# Side-chain swaps in a minibinder against Gar1

The target was Gar1 from Ignisphaera, a protein of the H/ACA RNA-protein complex.

Target sequence: MVWQYCFCGVTSLTTKPLGSVIHVTKSNYVIVKLSESHELPHVGVEVVNANNEVIGKVIDIIGPTAQPFAVIKPLKHTVTSLLKPTSFLFYRIPRKSGKKGRRHEL

Starting minibinder, 77 residues: SEKIEELLKIIAEILEEIENDGKIKWYAGKTSTISVTSESFERAFELLKSGKLSSKDEEQQKYIIKFIEILYDIINQ

This is the structural model for those sequences.
């Protein structure tokens, strides 16, 4: 019973596919070929790997609309040393607030 | 390398769409797009080859130049 209230009241982040890493620049930016997605990430969204580890943030969206790219500023310089070409990344966005979950008290 | 081959494929797809439609839509941040023509793309490659990467161009041109700066960095690493 208590655990149900906790889950109902918790606002979580939604993880969405971003794309695959194609390059890490000499200036230590991560370039991601965006996946075939109907949604674009907002500039400033948090980027994570498959293990839900934070990589950094999207700082720009560039390139053709049919094949866009994201420029990622890494959280730390050392994060990029573990990225390989073809590494698949994700981004996190807030879900809508769980207003219904907070109102459901019993 | 595999990353250079992937970039060449992307460049080829860009050039194909410009050949077919005369232009390609290009992201200029999250909510804006611009039209990129063969002339715009060719000038971008000339700037890359000459090493004269300048941001004195119009606002929309900066997004083309930023993409080219990234390509240049990849090619010259």
């Amino acid at each position: 019973m208590v655990w149900q209230y906790c889950f109902c009241g918790v606002t979580s982040l939604t993880t969405k596919p971003l794309g695959s890493v194609i390059h890490v620049t000499k200036s230590n930016y991560v370039i991601v070929k965006l996946s075939e997605s109907h949604e674009l990430p907002h500039v400033g969204v948090e980027v994570v790997n498959a293990n839900n580890e934070v990589i950094g943030k999207v700082i720009d969206i560039i390139g053709p609309t049919a094949q866009p790219f994201a420029v990622i500023k890494p959280l730390k310089h050392t994060v990029t040393s573990l990225l390989k070409p073809t590494s698949f990344l994700f981004y996190r966005i807030p879900r809508k607030s769980g207003k219904k979950g907070r109102r459901h008290e019993l | 390398s595999e990353k250079i081959e992937e970039l060449l494929k992307i460049i080829a797809e860009i050039l194909e769409e410009i050949e077919n439609d005369g232009k390609i839509k290009w992201y200029a941040g999250k909510t804006s797009t611009i039209s990129v023509t063969s002339e715009s793309f060719e000038r971008a490659f000339e700037l890359l080859k000459s090493g004269k990467l300048s941001s004195k161009d119009e606002e929309q041109q900066k997004y083309i130049i930023k993409f080219i700066e990234i390509l240049y960095d990849i090619i010259n690493q």

The site centred on Gar1's strand from Asp60 to Ile62 and the following loop, Gly63 to Pro68, and extended across Phe69 and Ile31 to His23. The binder met it with a strand (residues 24 to 27) and its first and third helices.

All structures and outcomes here were computed rather than measured, with each effect judged from a predicted interface. Each mutant was made from, and compared with, the best design so far, called the parent.

## 1. I14L+A28V

I14L+A28V was a poorer predicted binder than the parent. In the binder's first helix, Ile14 had rested on Gar1 Pro64, while Ala28, just past the binder's strand, had no lasting contact. The mutant could not be placed reliably on the target, so neither swap could be singled out.

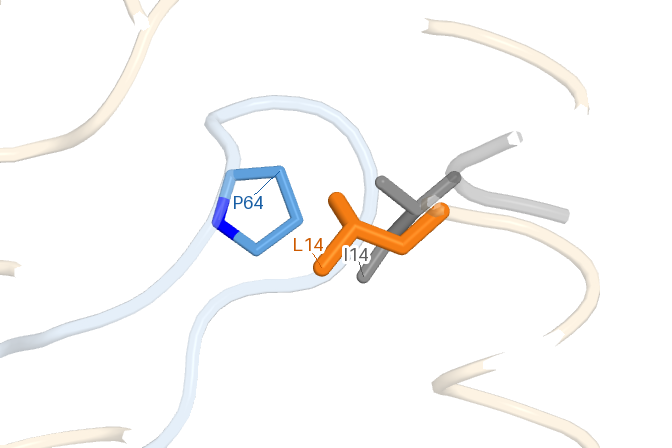
I14L beside Gar1 Pro64, with the old side chain in gray, the new one in orange and the target in blue. Each close-up shows one of several predicted models, with close polar atoms joined by dashes; the discussion ignores those that don't recur across predictions.

## 2. I10L+Y27K+I70E

Together, I10L+Y27K+I70E were predicted to destabilize the complex. Binder Tyr27 had lain against Gar1 Leu40, Ile61, Ile62, Thr65 and Pro68, while binder Ile10 and Ile70 covered Gar1 Phe69 and Ile31, respectively. No dependable arrangement emerged, plausibly because charged groups now faced largely nonpolar surfaces.

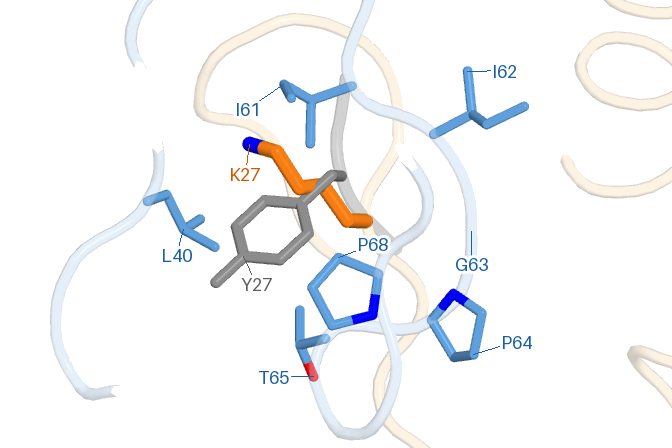
Y27K among Gar1 Leu40, Ile61 to Thr65, and Pro68.

## 3. W26S+G29K

The W26S+G29K mutant made a poorer predicted binder. Binder Trp26 had covered Gar1 Gly63 and Pro64, and binder Gly29 had grazed Gar1 Asp60 and Ile61. The mutant's placement was uncertain, but serine may have offered too little surface, or lysine too much bulk.

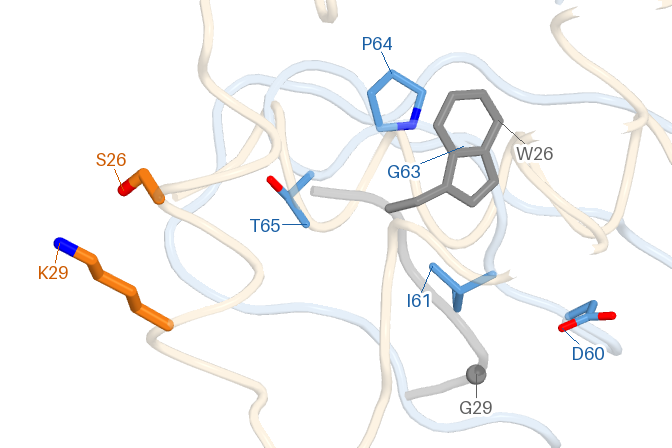
W26S+G29K laid onto the parent's pose, near Gar1 Asp60, Ile61 and Gly63 to Thr65.

## 4. A12R+W26F

A12R+W26F was a better predicted binder and became the parent. Binder Phe26 sat on Gar1 Gly63 and Pro64 as tryptophan had, and binder position 12 made no steady contact before or after. The smaller ring may have fitted this glycine-proline surface more neatly, though an indirect contribution from arginine remained possible.

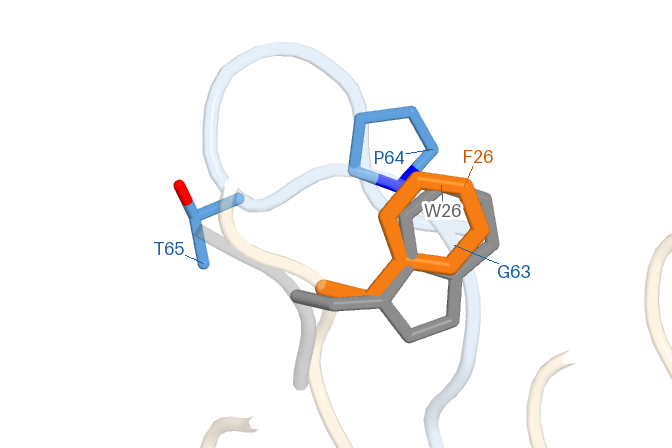
W26F next to Gar1 Gly63, Pro64 and Thr65.

## 5. K25E+D73S

K25E+D73S left predicted binding about the same, and the parent was kept. Binder Glu25 retained the packing and backbone hydrogen bond with Gar1 Thr65, and binder Ser73, like the aspartate, hydrogen-bonded to Gar1 His23. A bond between backbones needs no particular side-chain charge, which may explain the tolerance.

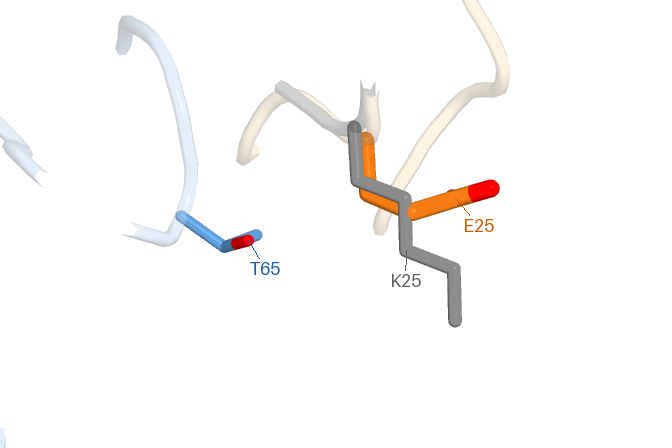
K25E alongside Gar1 Thr65.

## 6. G29L+Y63K

G29L+Y63K was predicted to destabilize the complex severely. In the parent, binder Gly29 formed a backbone hydrogen bond with Gar1 Ile61, and binder Tyr63, in the third helix, leaned on Gar1 Asp60 and Ile62. The mutant found no trustworthy position, and either swap could have disturbed the approach to that target strand.

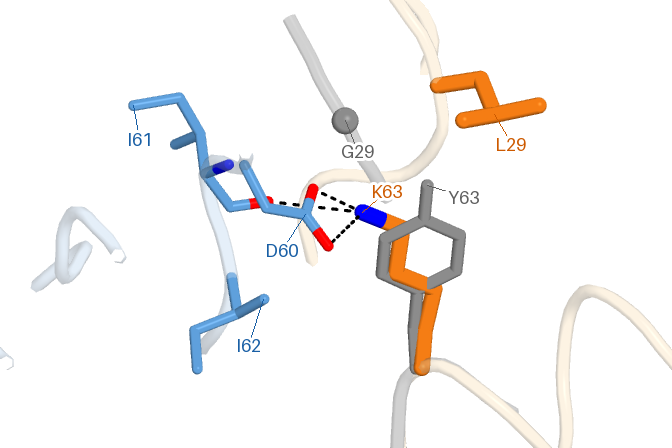
G29L+Y63K around Gar1 Asp60, Ile61 and Ile62.

## 7. I10L+G29S

I10L+G29S gave a poorer predicted binder. Binder Leu10 kept isoleucine's contacts with Gar1 Gln67 and Phe69, but binder Ser29 lost the backbone bond to Gar1 Ile61. That made G29S the likelier cause, since glycine allows close approaches and backbone angles that other residues resist.

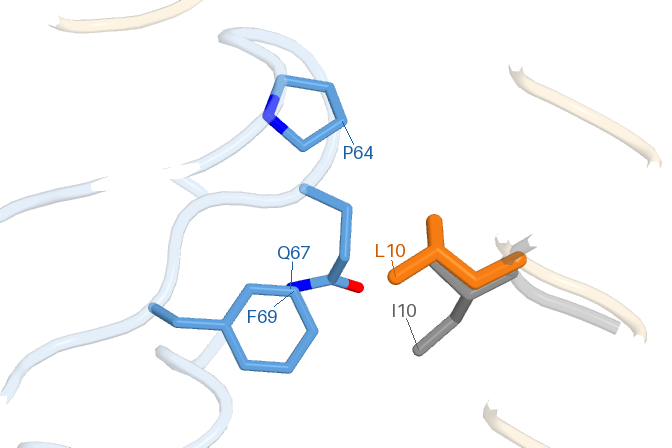
I10L facing Gar1 Pro64, Gln67 and Phe69.

## 8. E6R+K30D+Y63Q

With E6R+K30D+Y63Q, predicted stability was essentially unchanged, and the parent stayed. The binder gave up Glu6's salt bridge to Gar1 Lys33 and Tyr63's packing on the target strand. Binder Asp30 preserved the hydrogen bond to Gar1 His42 and added contact with Gar1 Val43, including a bond to its backbone. Gains may have offset losses, or these contacts mattered little.

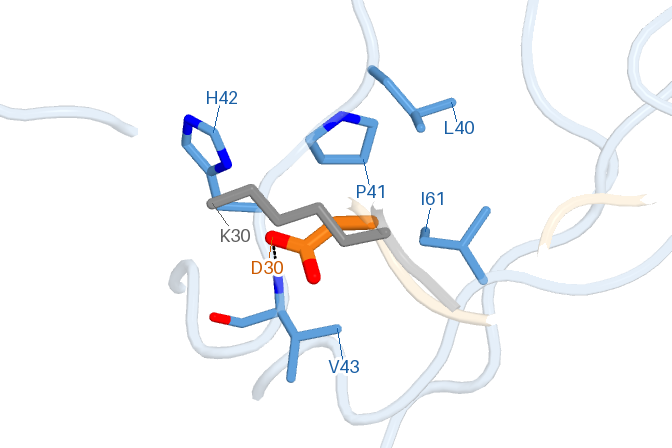
K30D near Gar1 Leu40 to Val43 and Ile61.

## 9. L15V+S32G

L15V+S32G was predicted to stabilize the complex, and both swaps were carried forward. Neither position, one in the first helix and one in a loop, steadily touched the target before or after. Binder Lys30 shifted from Gar1 His42 to Val43, and binder Lys66 gained packing on Gar1 Ile62. The benefit was presumably indirect.

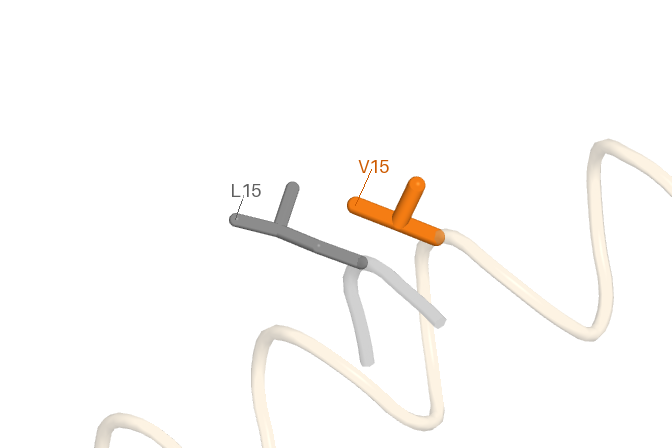
L15V, with no Gar1 residue near enough to draw.

## 10. A28V+L71M

The pair A28V+L71M produced a poorer predicted binder. Binder Val28 only brushed Gar1 Ile61, as alanine had, and binder position 71 stayed out of steady contact. Binder Tyr63 and Gln77 even gained packing on Gar1 Asp60 and His23, so the contacts did not explain the decline.

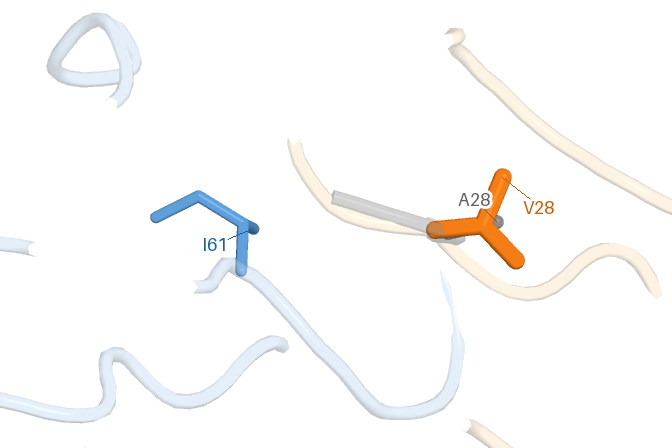
A28V beside Gar1 Ile61.

## 11. K3S+I10V+L71M

K3S+I10V+L71M, a better predicted binder, replaced the parent. Binder Val10 kept Gar1 Phe69 and exchanged Gar1 Gln67 for Pro64, while binder Ser3 remained marginal and Met71 had no steady partner. Binder Glu6 reached Gar1 Ile22 and binder Asp73 reached Gar1 Thr25, although binder Lys9 neared the like-charged Gar1 Lys33. The smaller valine may have let the first helix settle differently, but no swap was isolated.

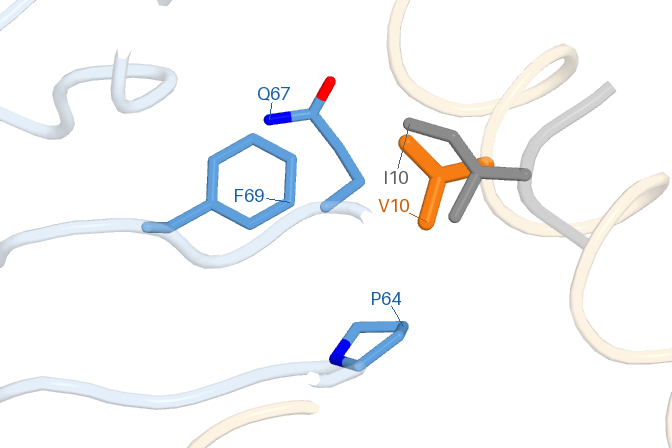
I10V with Gar1 Pro64, Gln67 and Phe69.

## 12. A28V+D57Y

A28V+D57Y was predicted to destabilize the complex. Binder Val28 again only skimmed Gar1 Ile61, binder loop position 57 stayed uninvolved, and binder Tyr27 lost its packing on Gar1 Ile62. A28V had now accompanied three setbacks, suggesting that a branched side chain sat badly at the end of the strand.

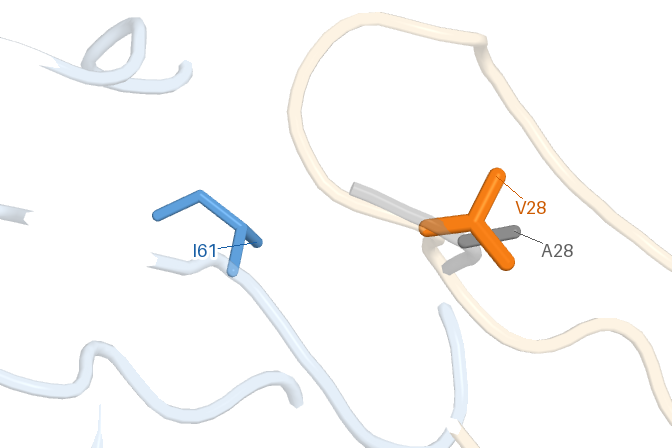
A28V and the neighbouring Gar1 Ile61.

## 13. G29A+K52R

G29A+K52R was a far poorer predicted binder. Binder Ala29 lost the backbone bond to Gar1 Ile61, and binder Glu6 slipped off Gar1 Ile22. Because K52R was a conservative swap without steady target contact, the added methyl group at binder position 29 was the probable cause.

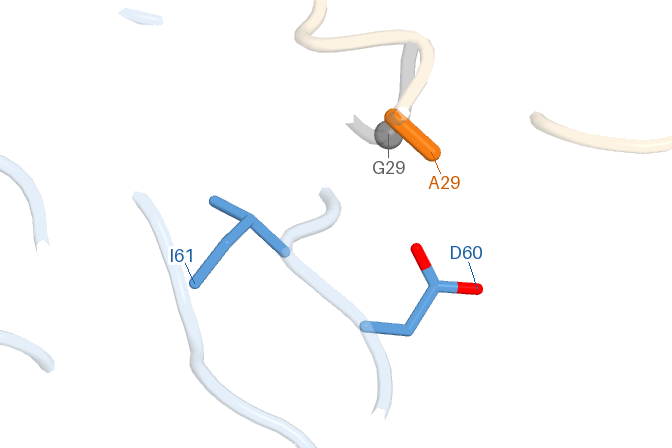
G29A opposite Gar1 Asp60 and Ile61.

## 14. I14V+G29A+Q60T

Combining I14V+G29A+Q60T was predicted to destabilize the complex greatly. Binder Val14 still touched Gar1 Pro64, though binder Ile24 no longer did, and binder position 60 remained outside the interface. Binder Ala29 again failed to bond with Gar1 Ile61, strengthening the case for glycine.

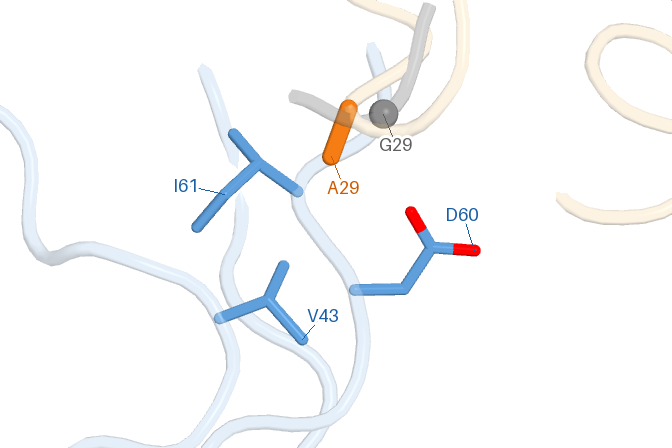
G29A near Gar1 Val43, Asp60 and Ile61.

## 15. F26K+D73N

F26K+D73N yielded a much poorer predicted binder. Binder Phe26 had covered Gar1 Gly63 and Pro64, and binder Asp73 had engaged Gar1 His23, Thr25 and the Lys26 backbone. The mutant could not be docked with confidence. Since serine had been tolerated at binder position 73, loss of the aromatic ring was the stronger suspect.

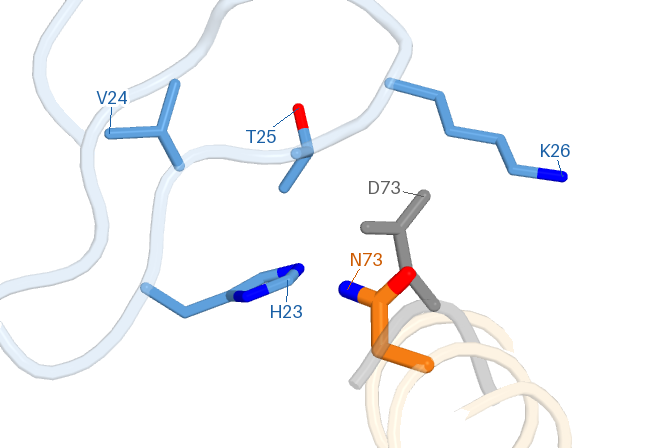
D73N laid onto the parent's pose, beside Gar1 His23 to Lys26.

## 16. L7A+Y27F

L7A+Y27F was predicted to destabilize the complex strongly. Binder Phe27 kept tyrosine's contacts, including the backbone bond to Gar1 Gly63, and added Gar1 Pro64, but binder Val10 and Ile24 lost that proline. Binder position 7 had no steady target contact in either form. Shortening it may have loosened the binder's own packing, or the tyrosine hydroxyl may have mattered.

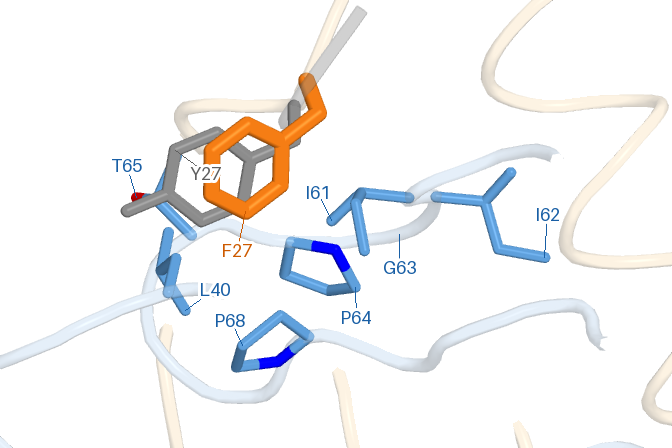
Y27F amid Gar1 Leu40, Ile61 to Thr65, and Pro68.

## 17. F26W+I70F

The F26W+I70F mutant was a far poorer predicted binder. Binder Trp26 still covered Gar1 Gly63 and Pro64, and binder Phe70 spread beyond Gar1 Ile31 to Tyr29, Ile62 and Val71. However, binder Gly29 lost its bond to Gar1 Ile61, and binder Val10 left Gar1 Pro64. The extra bulk may have pushed the binder out of alignment.

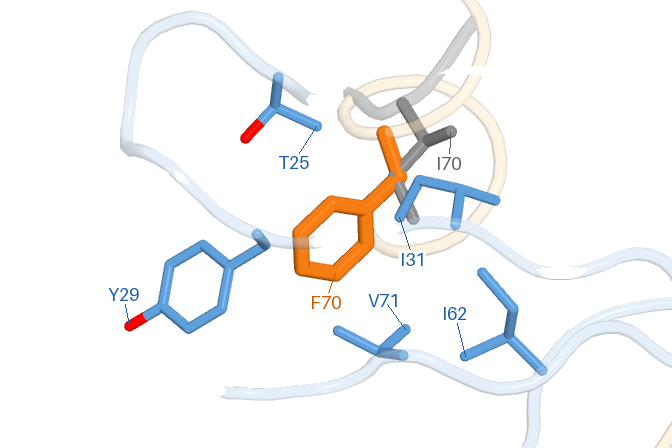
I70F among Gar1 Thr25, Tyr29, Ile31, Ile62 and Val71.

## 18. E13Y+F67I

For E13Y+F67I, the prediction was a large destabilization. Binder Tyr13 gained packing on Gar1 Pro64 and Ala66, where glutamate had only grazed Gar1 Gln67. Binder Ile67 touched Gar1 Ile62 and Gly63 but, unlike phenylalanine, missed Gar1 Pro64 and Phe69. Losing that ring-against-ring packing plausibly outweighed the additions.

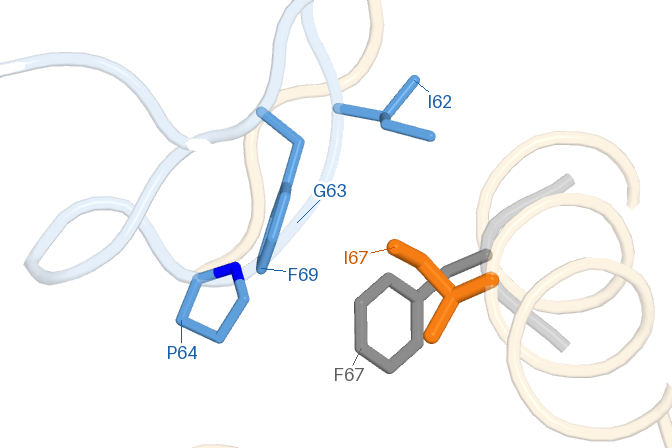
F67I facing Gar1 Ile62, Gly63, Pro64 and Phe69.

## 19. K25P+Y27F

K25P+Y27F made a much poorer predicted binder. The backbone bonds to Gar1 Thr65 and Gly63 persisted, but binder Phe27 lost Gar1 Ile62 and binder Glu6 lost Gar1 Ile22. These modest changes hardly explained so large a drop. Proline may have strained the strand, and Y27F, common to two large setbacks, was also suspect.

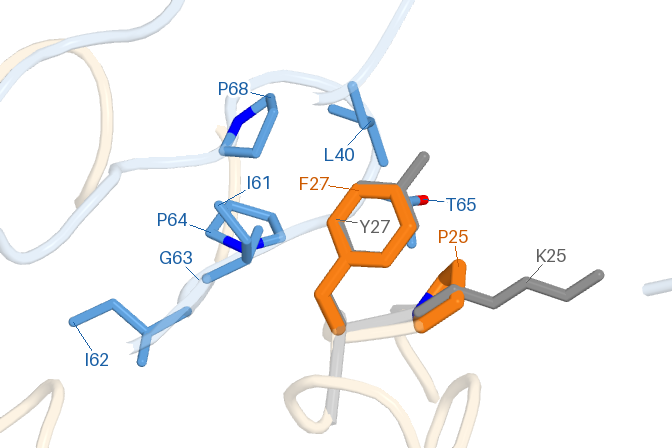
K25P+Y27F along Gar1 Leu40, Ile61 to Thr65, and Pro68.

## The best design

Mutant 11 was the best overall and a far better predicted binder than the start, with a confidently modelled interface. It carried K3S+I10V+A12R+L15V+W26F+S32G+L71M.

Final sequence: SESIEELLKVIREIVEEIENDGKIKFYAGKTGTISVTSESFERAFELLKSGKLSSKDEEQQKYIIKFIEIMYDIINQ

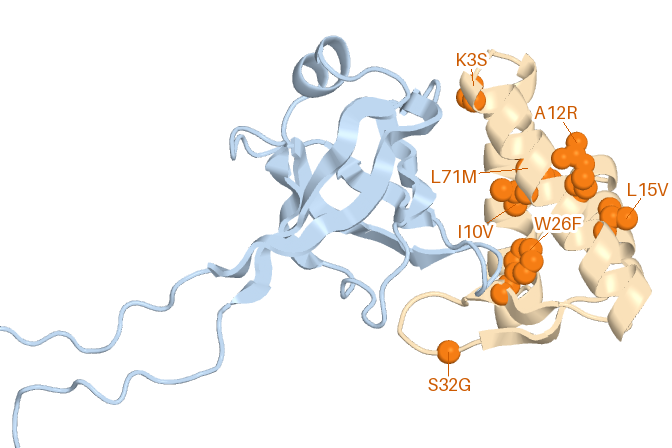
The final complex, with Gar1 in pale blue, the binder in pale orange and side chains that differ from the start as orange spheres.

## What Gar1 wants from a binder

The predictions favored a binder backbone paired closely with the target's, with binder residues 25, 27 and 29 bonded to Gar1 Thr65, Gly63 and Ile61. Along that stretch they favored an aromatic ring at 26, preferably phenylalanine, then tyrosine at 27, alanine at 28 and glycine at 29. Swaps were always combined, so these preferences are inferences, with glycine the best supported.

They also favored well-fitted nonpolar side chains: binder Val10, Ile14, Ile24 and Phe67 around Gar1 Pro64 and Phe69, and binder Ile70 on Gar1 Ile31. The polar rim was more forgiving, tolerating the combinations tried at binder positions 6 and 30, glutamate at 25 and serine at 73.

The predictions argued against any side chain at binder position 29, valine at 28, proline at 25, charges on the nonpolar patch, extra bulk at 70 and loss of the rings at 26, 27 or 67. Added contacts brought no predicted gain when the backbone pairing gave way.